Side-chain swaps in a minibinder against a Trichoplax Cx9C protein

The target is the IMS import disulfide relay-system CHCH-CHCH-like Cx9C domain-containing protein from Trichoplax.

Target sequence: MADDETAVPLEEAINFAAQGCMSEVEAYADCVSKNRRTWYKECKEHKFNLNKCTAESPIIVTIKRECSAGYNLCLRDNPTNPYACNKELRAFAKCAKDILEKATAEGQ

Starting binder sequence: QSKEEKIIVLLAMMFLIRRAYEELVASADNPERRKRILRDLKSLLRALSGEGGDEEEEEEEDEEDEEGLIKEIQSLAQQIPQKFFQALAQ

The two are predicted to dock like this:
Amino acid sequence: MADDETAVPLEEAINFAAQGCMSEVEAYADCVSKNRRTWYKECKEHKFNLNKCTAESPIIVTIKRECSAGYNLCLRDNPTNPYACNKELRAFAKCAKDILEKATAEGQ
Amino acid sequence: QSKEEKIIVLLAMMFLIRRAYEELVASADNPERRKRILRDLKSLLRALSGEGGDEEEEEEEDEEDEEGLIKEIQSLAQQIPQKFFQALAQ
Repeated sequence: MADDETAVPLEEAINFAAQGCMSEVEAYADCVSKNRRTWYKECKEHKFNLNKCTAESPIIVTIKRECSAGYNLCLRDNPTNPYACNKELRAFAKCAKDILEKATAEGQ
Repeated sequence: QSKEEKIIVLLAMMFLIRRAYEELVASADNPERRKRILRDLKSLLRALSGEGGDEEEEEEEDEEDEEGLIKEIQSLAQQIPQKFFQALAQ
């Protein structure tokens, strides 16, 4: 039941997605927290920095290139029901986790 | 909304939820602080979800008890990682 609703735990998603950009994530989140009514304008530099970090991240680029094909194919076959692809999503996340662990060991 | 912008917003949401969970554990015996943490988190998630969102009256009497706030946040916490990977896959 929980597996059907939660294909990837929150902690796993954060750990690999923010690994190379954690300080940028923290800076953006802190800025939003301090500027709740004006964050859209006040935090634009932090948003730009985080976007640049994730777009240029070799780990994120590698994960997209090497791990997303099965999930993408399933989404194309199920365009209105992405929850039909939970197995493929779990495989995507596991592939990403393995790449992150290898990259961390190699110091990339 | 570019996919890259969706990715960074979803990442910020996940980080804020995780931080709030840690603060809730630290506040296990303080129901008023726990409600404040949950209320603040809900407000932050709404701000990040609404482009240019302006919640002028969010400080209005919070009628939801802790249980209702937790359920809403748990529902978001279950959906956000999937949305993140969906955006990342493109």

Every structure and every change in binding described here is a computed prediction, not a measurement.

Does Ile8→Val + Leu11→Phe + Phe85→Val + Leu88→Phe in the binder impair its predicted binding to the target?

Prediction: Yes, severely, so the starting design stays. There, Ile8 rests against the target's Lys47, Leu50 and Asn51, Leu11 against its Ala17 and Val25, and Leu88 against its Lys64 and Phe92. Binder Phe85 fills a hydrophobic pocket that includes target Phe16, Leu89 and Phe92. The mutant cannot be placed reliably on the target. All the new side chains are still hydrophobic, which suggests that size and shape matter too.

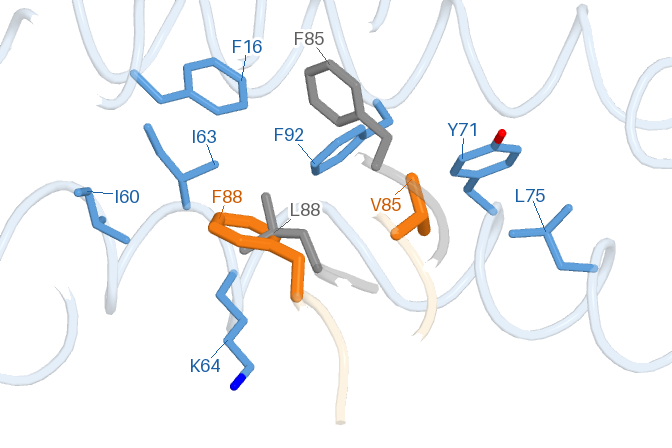
Phe85→Val and Leu88→Phe near target Phe16, Lys64 and Phe92, with old side chains gray, new ones orange and target residues blue. The close-ups each come from a single predicted structure, whose polar contacts are dashed; the text follows the consensus of the predictions, so the two can differ.

Is Glu4→Asp + Asp40→Ala + Gln90→Ile expected to enhance affinity, reduce it or be neutral?

Prediction: Strongly affinity-reducing, and the swaps are dropped. The binder's Glu4 and Gln90 only graze the target, but Asp40, on its second helix, forms a salt bridge with target Arg36. Alanine cannot pair with a charge, a plausible cause, though no dependable model of this complex emerges.

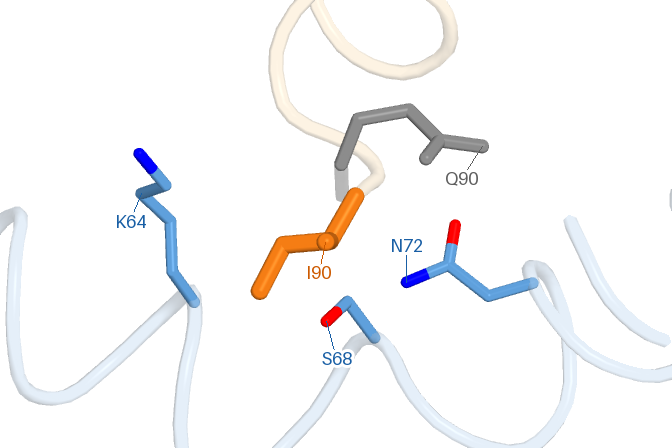
Gln90→Ile beside target Lys64, Ser68 and Asn72.

Is the modelled binder worse after Asp40→Ala + Glu55→Leu + Gln79→Ser than the best design so far?

Prediction: Yes, it binds far worse, with no clear docking position, and is set aside. Before the swaps, Glu55 and Gln79 merely brush the target's Arg37 and Tyr83, respectively. Suspicion again falls on the loss of Asp40's salt bridge, although that swap is not tested alone.

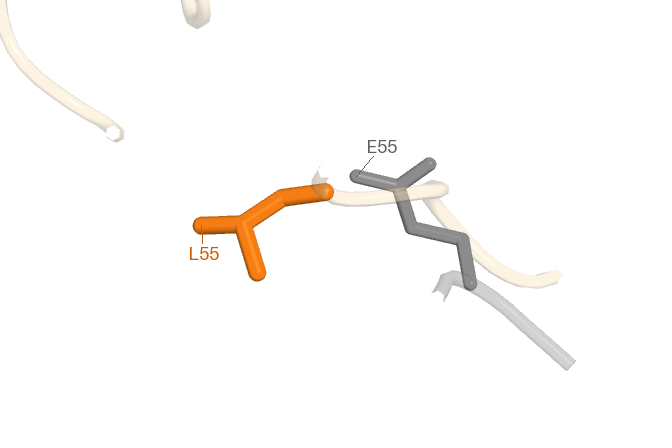
Glu55→Leu, overlaid on the earlier design's pose, with no target residue near enough to draw.

Does Val9→Gln + Ile17→Ala + Asp40→Glu + Ala89→Val impair computed binding?

Prediction: Yes, binding is greatly impaired, and nothing is kept. In the starting binder, Val9 skims target Tyr28, Ile17 covers target Leu10, and Ala89 lies against target Tyr71 and Phe92. Glutamate keeps the charge at position 40 but lengthens its reach, while alanine at 17 offers less hydrophobic surface. Either could hurt, but the mutant's placement is too uncertain to tell.

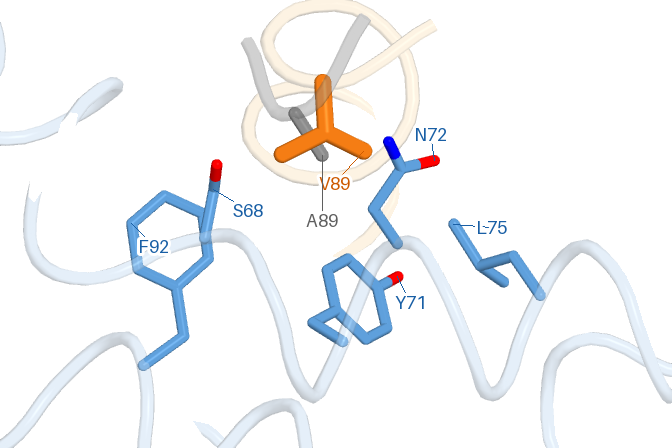
Ala89→Val among target Ser68, Tyr71, Asn72 and Phe92.

Which predicted category fits Glu4→Val + Glu51→Val + Leu88→Val: affinity-enhancing, affinity-reducing or affinity-neutral?

Prediction: Affinity-reducing by a wide margin, so the starting design stands. Both glutamates sit at the fringe of the interface, whereas Leu88 reaches from the third helix to target Lys64 and Phe92. Valine is shorter and less suited to a helix, so it may weaken that contact, though there is no trustworthy structure to check.

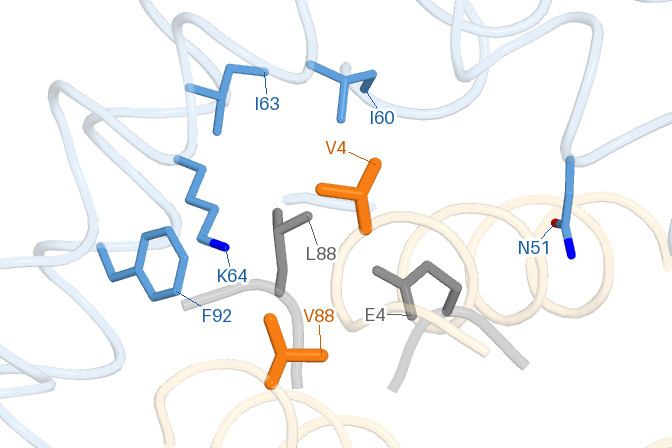
Leu88→Val and Glu4→Val with target Asn51, Lys64 and Phe92.

Does Leu11→Val + Ile17→Met + Glu51→Asp + Phe85→Glu make a worse predicted binder than the best design so far?

Prediction: Yes, a far worse one, which finds no convincing fit and is discarded. The swaps at 11 and 17 reshape hydrophobic contacts on the binder's first helix. The harshest change chemically is at 85, where a charge replaces a ring surrounded by nonpolar target residues. Burying an unpaired charge is costly and probably contributes.

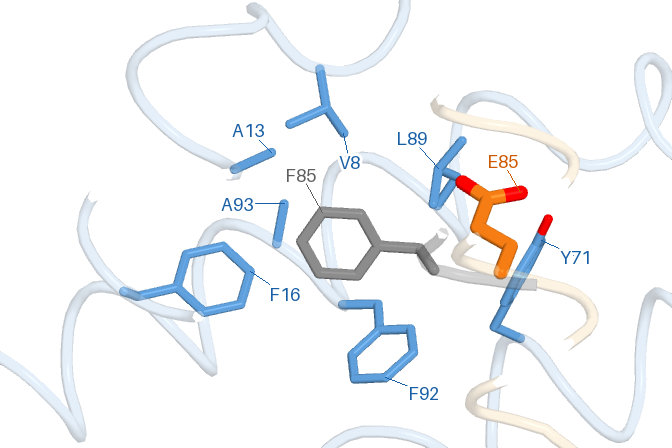
Phe85→Glu, overlaid on the earlier pose, amid target Val8, Phe16, Leu89 and Phe92.

Does Ala47→Ile impair modelled binding?

Prediction: No, it improves binding, and this becomes the best design so far. Ala47, on the second helix, hardly reaches the target's Arg36 and Trp39, while isoleucine settles against both. The larger side chain likely helps by covering the tryptophan ring and the nonpolar stem of the arginine. Elsewhere, binder Pro81 picks up target Ala13, and binder Leu11 loses target Val25.

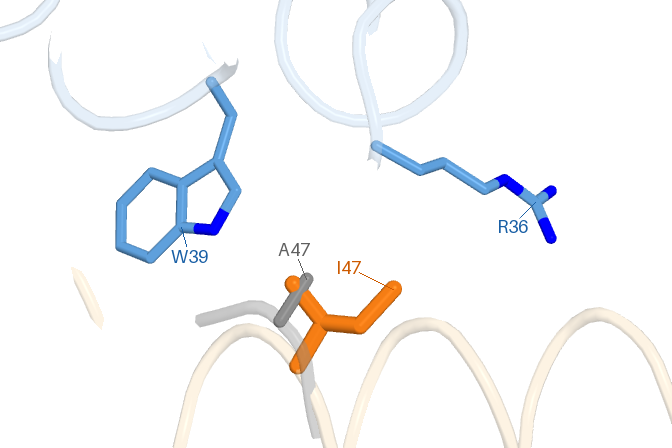
Ala47→Ile next to target Arg36 and Trp39.

Should we expect Glu57→Lys to be affinity-enhancing, affinity-reducing or affinity-neutral?

Prediction: About neutral, and the swap is not adopted. Neither side chain at this loop position makes a lasting contact with the target, which probably explains why reversing the charge matters so little. Binder Leu48 loses touch with target Trp39 at no evident cost.

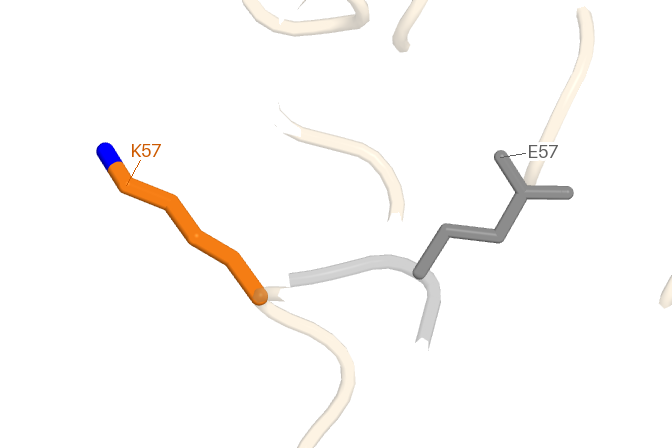
Glu57→Lys, with the old binder overlaid on the new pose and no target residue near enough to draw.

Is the binder predicted to be worse after Phe85→Gln than the best design so far?

Prediction: Yes, it binds far worse, and Phe85 stays. Here a single swap carries the blame. The ring contacts the target's Val8, Ala13, Phe16, Leu89, Phe92 and Ala93, and with glutamine no reliable complex is found. A smaller, polar side chain presumably can neither fill this pocket nor satisfy its hydrogen bonds there.

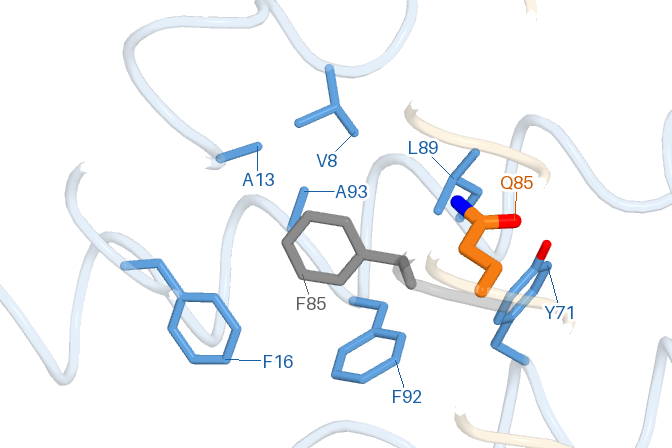
Phe85→Gln, overlaid on the earlier pose, amid target Ala13, Phe16, Leu89 and Phe92.

Does Glu4→Leu + Phe15→Asn + Arg18→Phe + Leu88→Lys impair predicted binding?

Prediction: Yes, heavily, and the mutant is rejected. In the best design so far, Phe15 lies across target Met22, Val25, Glu26 and Ala29, Arg18 forms a salt bridge with target Glu11, and Leu88 meets target Phe16 and Phe92. The swaps make hydrophobic positions polar and remove a paired charge. The new arrangement is unresolved, and several mismatches may add up.

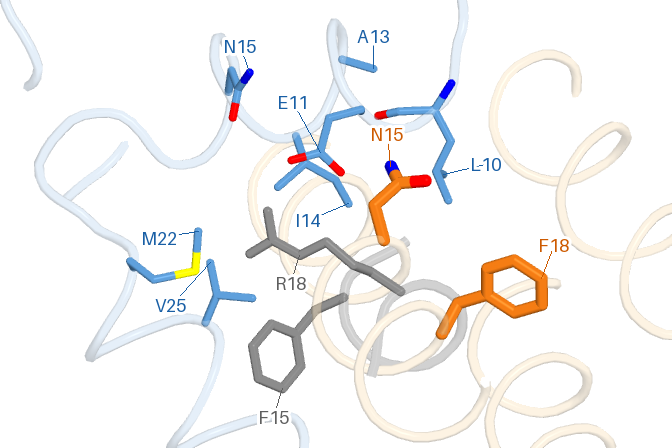
Phe15→Asn and Arg18→Phe, overlaid on the earlier pose, near target Glu11, Ile14, Met22 and Val25.

How would you classify Arg18→Gly + Glu51→Val + Ala89→Val: enhancing, reducing or neutral for computed affinity?

Prediction: Sharply affinity-reducing, so none of it is carried forward. Glycine removes the side chain that reaches target Glu11 and Ile14, and it tends to loosen helices. That is a reasonable suspect, but without a credible bound structure its effect cannot be separated from those of the valines.

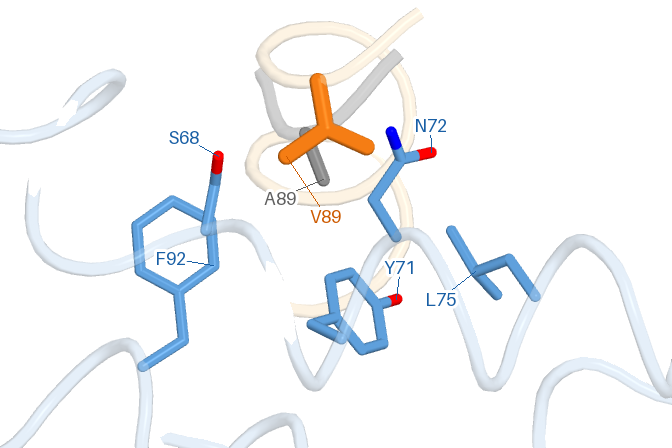
Ala89→Val with target Tyr71, Asn72, Leu75 and Phe92.

After Phe15→Tyr + Arg18→Phe + Leu44→Ile, is the modelled binder worse than the best design so far?

Prediction: Yes, much worse, and it is passed over. Once more Arg18's charge is gone. Leu44, which leans on target Val32, Ser33 and Arg36, also changes shape. The mutant's position is uncertain, but repeated losses whenever Arg18 is replaced suggest that its pairing with target Glu11 matters.

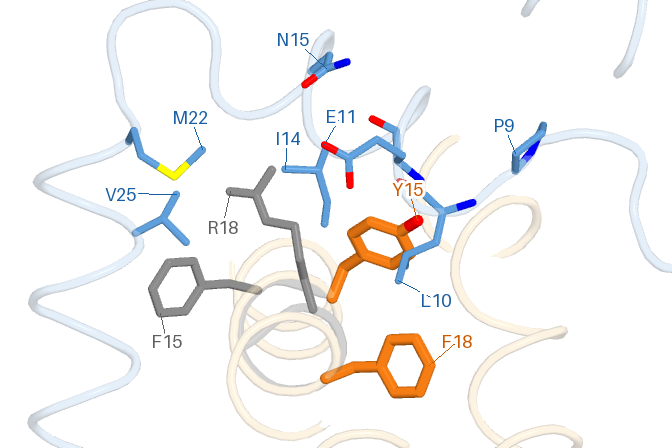
Phe15→Tyr and Arg18→Phe, overlaid on the earlier pose, near target Glu11, Ile14, Met22 and Val25.

Is Glu4→Arg + Ile8→Leu + Ala77→Leu + Phe85→Tyr expected to impair binding?

Prediction: Yes, badly, and the best design so far is unchanged. Leu8 keeps the partners of Ile8, Arg4 only skims the target, and Leu77 makes no steady contact. Tyr85 stays in the pocket but loses target Val8 and Ala13. Even an added hydroxyl may be unwelcome there, though the other swaps could share the blame.

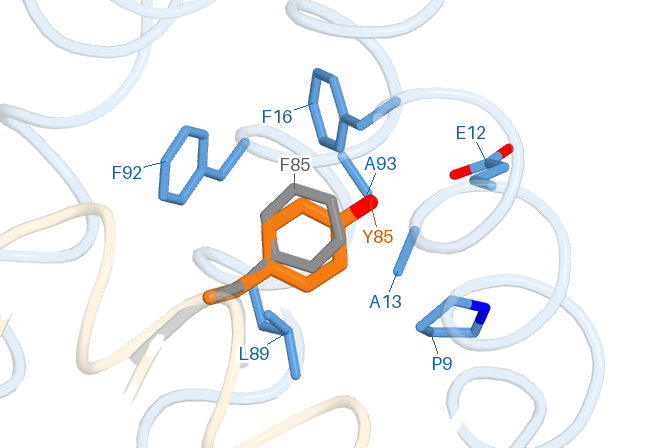
Phe85→Tyr among target Ala13, Phe16, Leu89 and Phe92.

Where does Phe84→Val + Leu88→Phe + Gln90→His fall in predicted affinity: enhancing, reducing or neutral?

Prediction: Strongly affinity-reducing, and the swaps are left behind. Binder Phe84 and Leu88 both rest on target Phe16, while Gln90 has no steady partner. Shrinking one hydrophobic neighbour and enlarging the other may spoil the fit around that ring, although the mutant yields no reliable complex to confirm it.

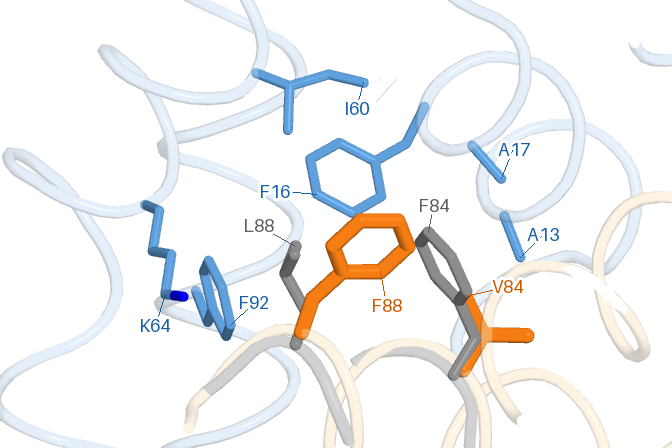
Leu88→Phe and Phe84→Val near target Phe16, Ala17, Lys64 and Phe92.

Does Phe15→Tyr + Ser43→Glu + Pro81→Val leave a worse predicted binder than the best design so far?

Prediction: No, it binds better, and all three swaps are kept alongside Ile47. Ser43 scarcely reaches target Arg36, whereas Glu43 forms a salt bridge with it. Val81 keeps proline's contacts with target Val8, Leu10 and Ala13. Tyr15 holds target Val25, Glu26 and Ala29 but loses Met22. A further acid beside the target's arginine is an attractive explanation, but no mutant isolates it.

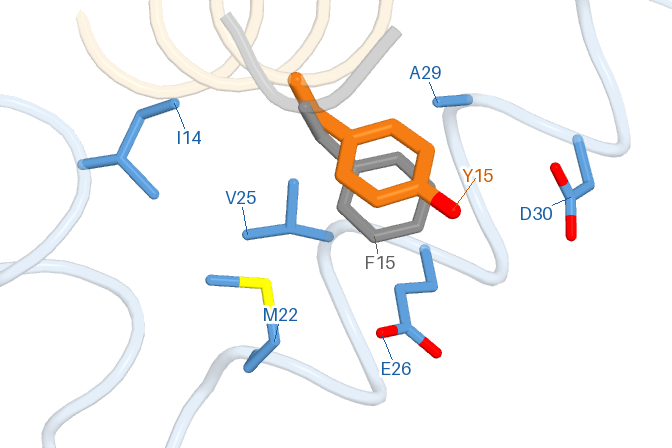
Phe15→Tyr beside target Met22, Val25, Glu26 and Ala29.

Does Glu4→Arg + Leu11→Val + Phe84→Ala + Phe85→Tyr impair computed binding?

Prediction: Yes, to a large degree, and the mutant is dropped. Ala84 no longer reaches target Phe16. Tyr85 leaves most of its pocket partners and hydrogen-bonds to the backbone of target Ala7. Binder Ile17 and Arg18 lose their contacts too. A new salt bridge from binder Glu5 to target Lys47 apparently cannot make up for the disturbed hydrophobic core.

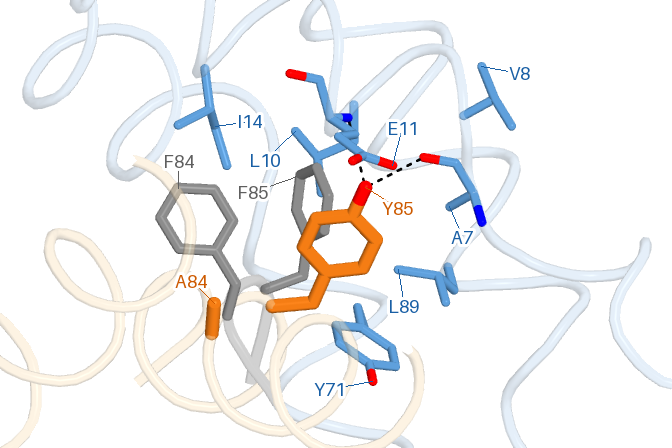
Phe85→Tyr and Phe84→Ala with target Ala7, Leu10, Glu11 and Leu89.

Would you categorise the predicted effect of Gln79→Glu as affinity-enhancing, affinity-reducing or affinity-neutral?

Prediction: Essentially affinity-neutral, so the best design so far stands. Either side chain just brushes target Tyr83, and the new charge gains no partner. Binder Ala89 picks up a contact with target Tyr71, with no clear benefit.

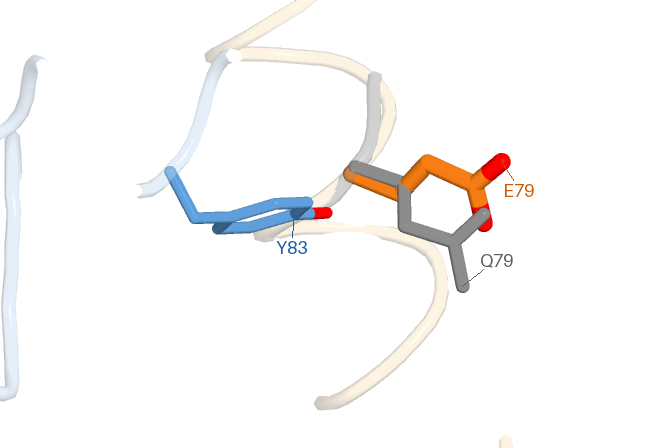
Gln79→Glu near target Tyr83.

Is the modelled binder worse after Gln79→Glu + Phe84→Tyr + Gln86→Ala + Ala89→Val than the best design so far?

Prediction: No, it binds better, and all four swaps are kept. Tyr84 retains a ring against target Phe16 and also reaches target Ala17. Ala86 stays against target Leu75 and makes a backbone hydrogen bond to target Tyr71. Val89 nestles among the target's Ser68, Tyr71 and Phe92, keeping the backbone hydrogen bond to its Asn72. Since Gln79→Glu is neutral alone, the gain probably comes from a closer fit at the end of the third helix. Val89 also appears in two earlier mutants that fare badly, a reminder that a group's outcome is no verdict on each member.

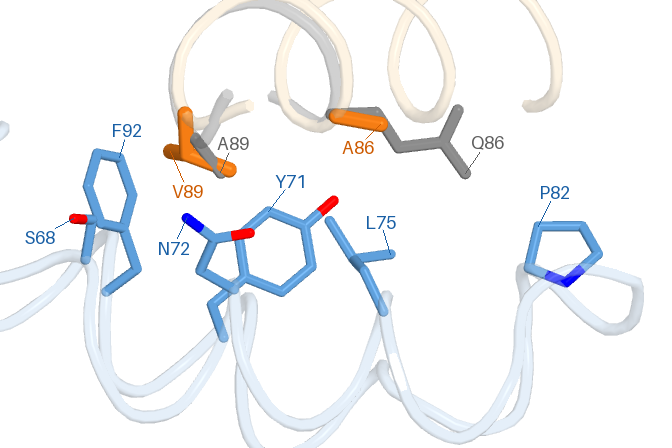
Ala89→Val and Gln86→Ala among target Ser68, Tyr71, Asn72, Leu75 and Phe92.

This mutant is the best design overall and is predicted to bind far better than the start. It carries Phe15→Tyr + Ser43→Glu + Ala47→Ile + Gln79→Glu + Pro81→Val + Phe84→Tyr + Gln86→Ala + Ala89→Val.

Final binder sequence: QSKEEKIIVLLAMMYLIRRAYEELVASADNPERRKRILRDLKELLRILSGEGGDEEEEEEEDEEDEEGLIKEIQSLAQEIVQKYFAALVQ

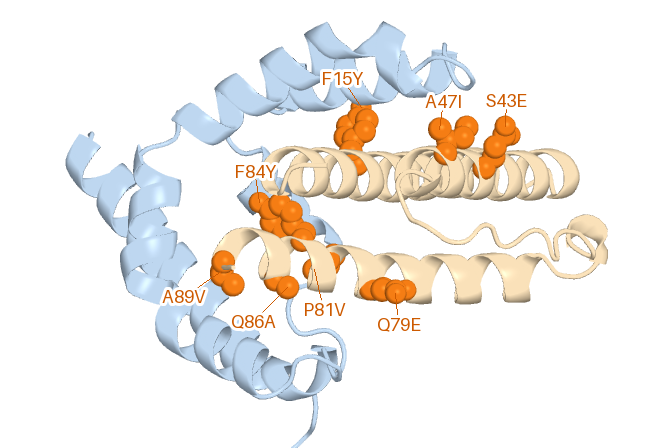
The whole final complex, with the target pale blue, the binder pale orange and side chains that differ from the start as orange spheres.

So what does this target want from a binder? On the third helix, the predictions favor phenylalanine at 85, in the pocket around target Phe16, Leu89 and Phe92. Around it they favor an aromatic ring at 84 and leucine at 88, with small nonpolar residues at 81, 86 and 89. On the second helix, they favor the acids Asp40 and Glu43 beside target Arg36, and a bulky hydrophobic residue such as Ile47 against target Trp39. On the first helix, they favor hydrophobic side chains at 8, 11 and 17, an aromatic one at 15, and Arg18 facing target Glu11.

The predictions argue against replacing Phe85, removing the paired charges at binder positions 40 and 18, or resizing Leu88, while charge changes at the peripheral positions 57 and 79 offer little by themselves. The preferences for Phe85 and Ile47 rest on single swaps. The others are inferred from grouped swaps and modelled contacts, and deserve more caution.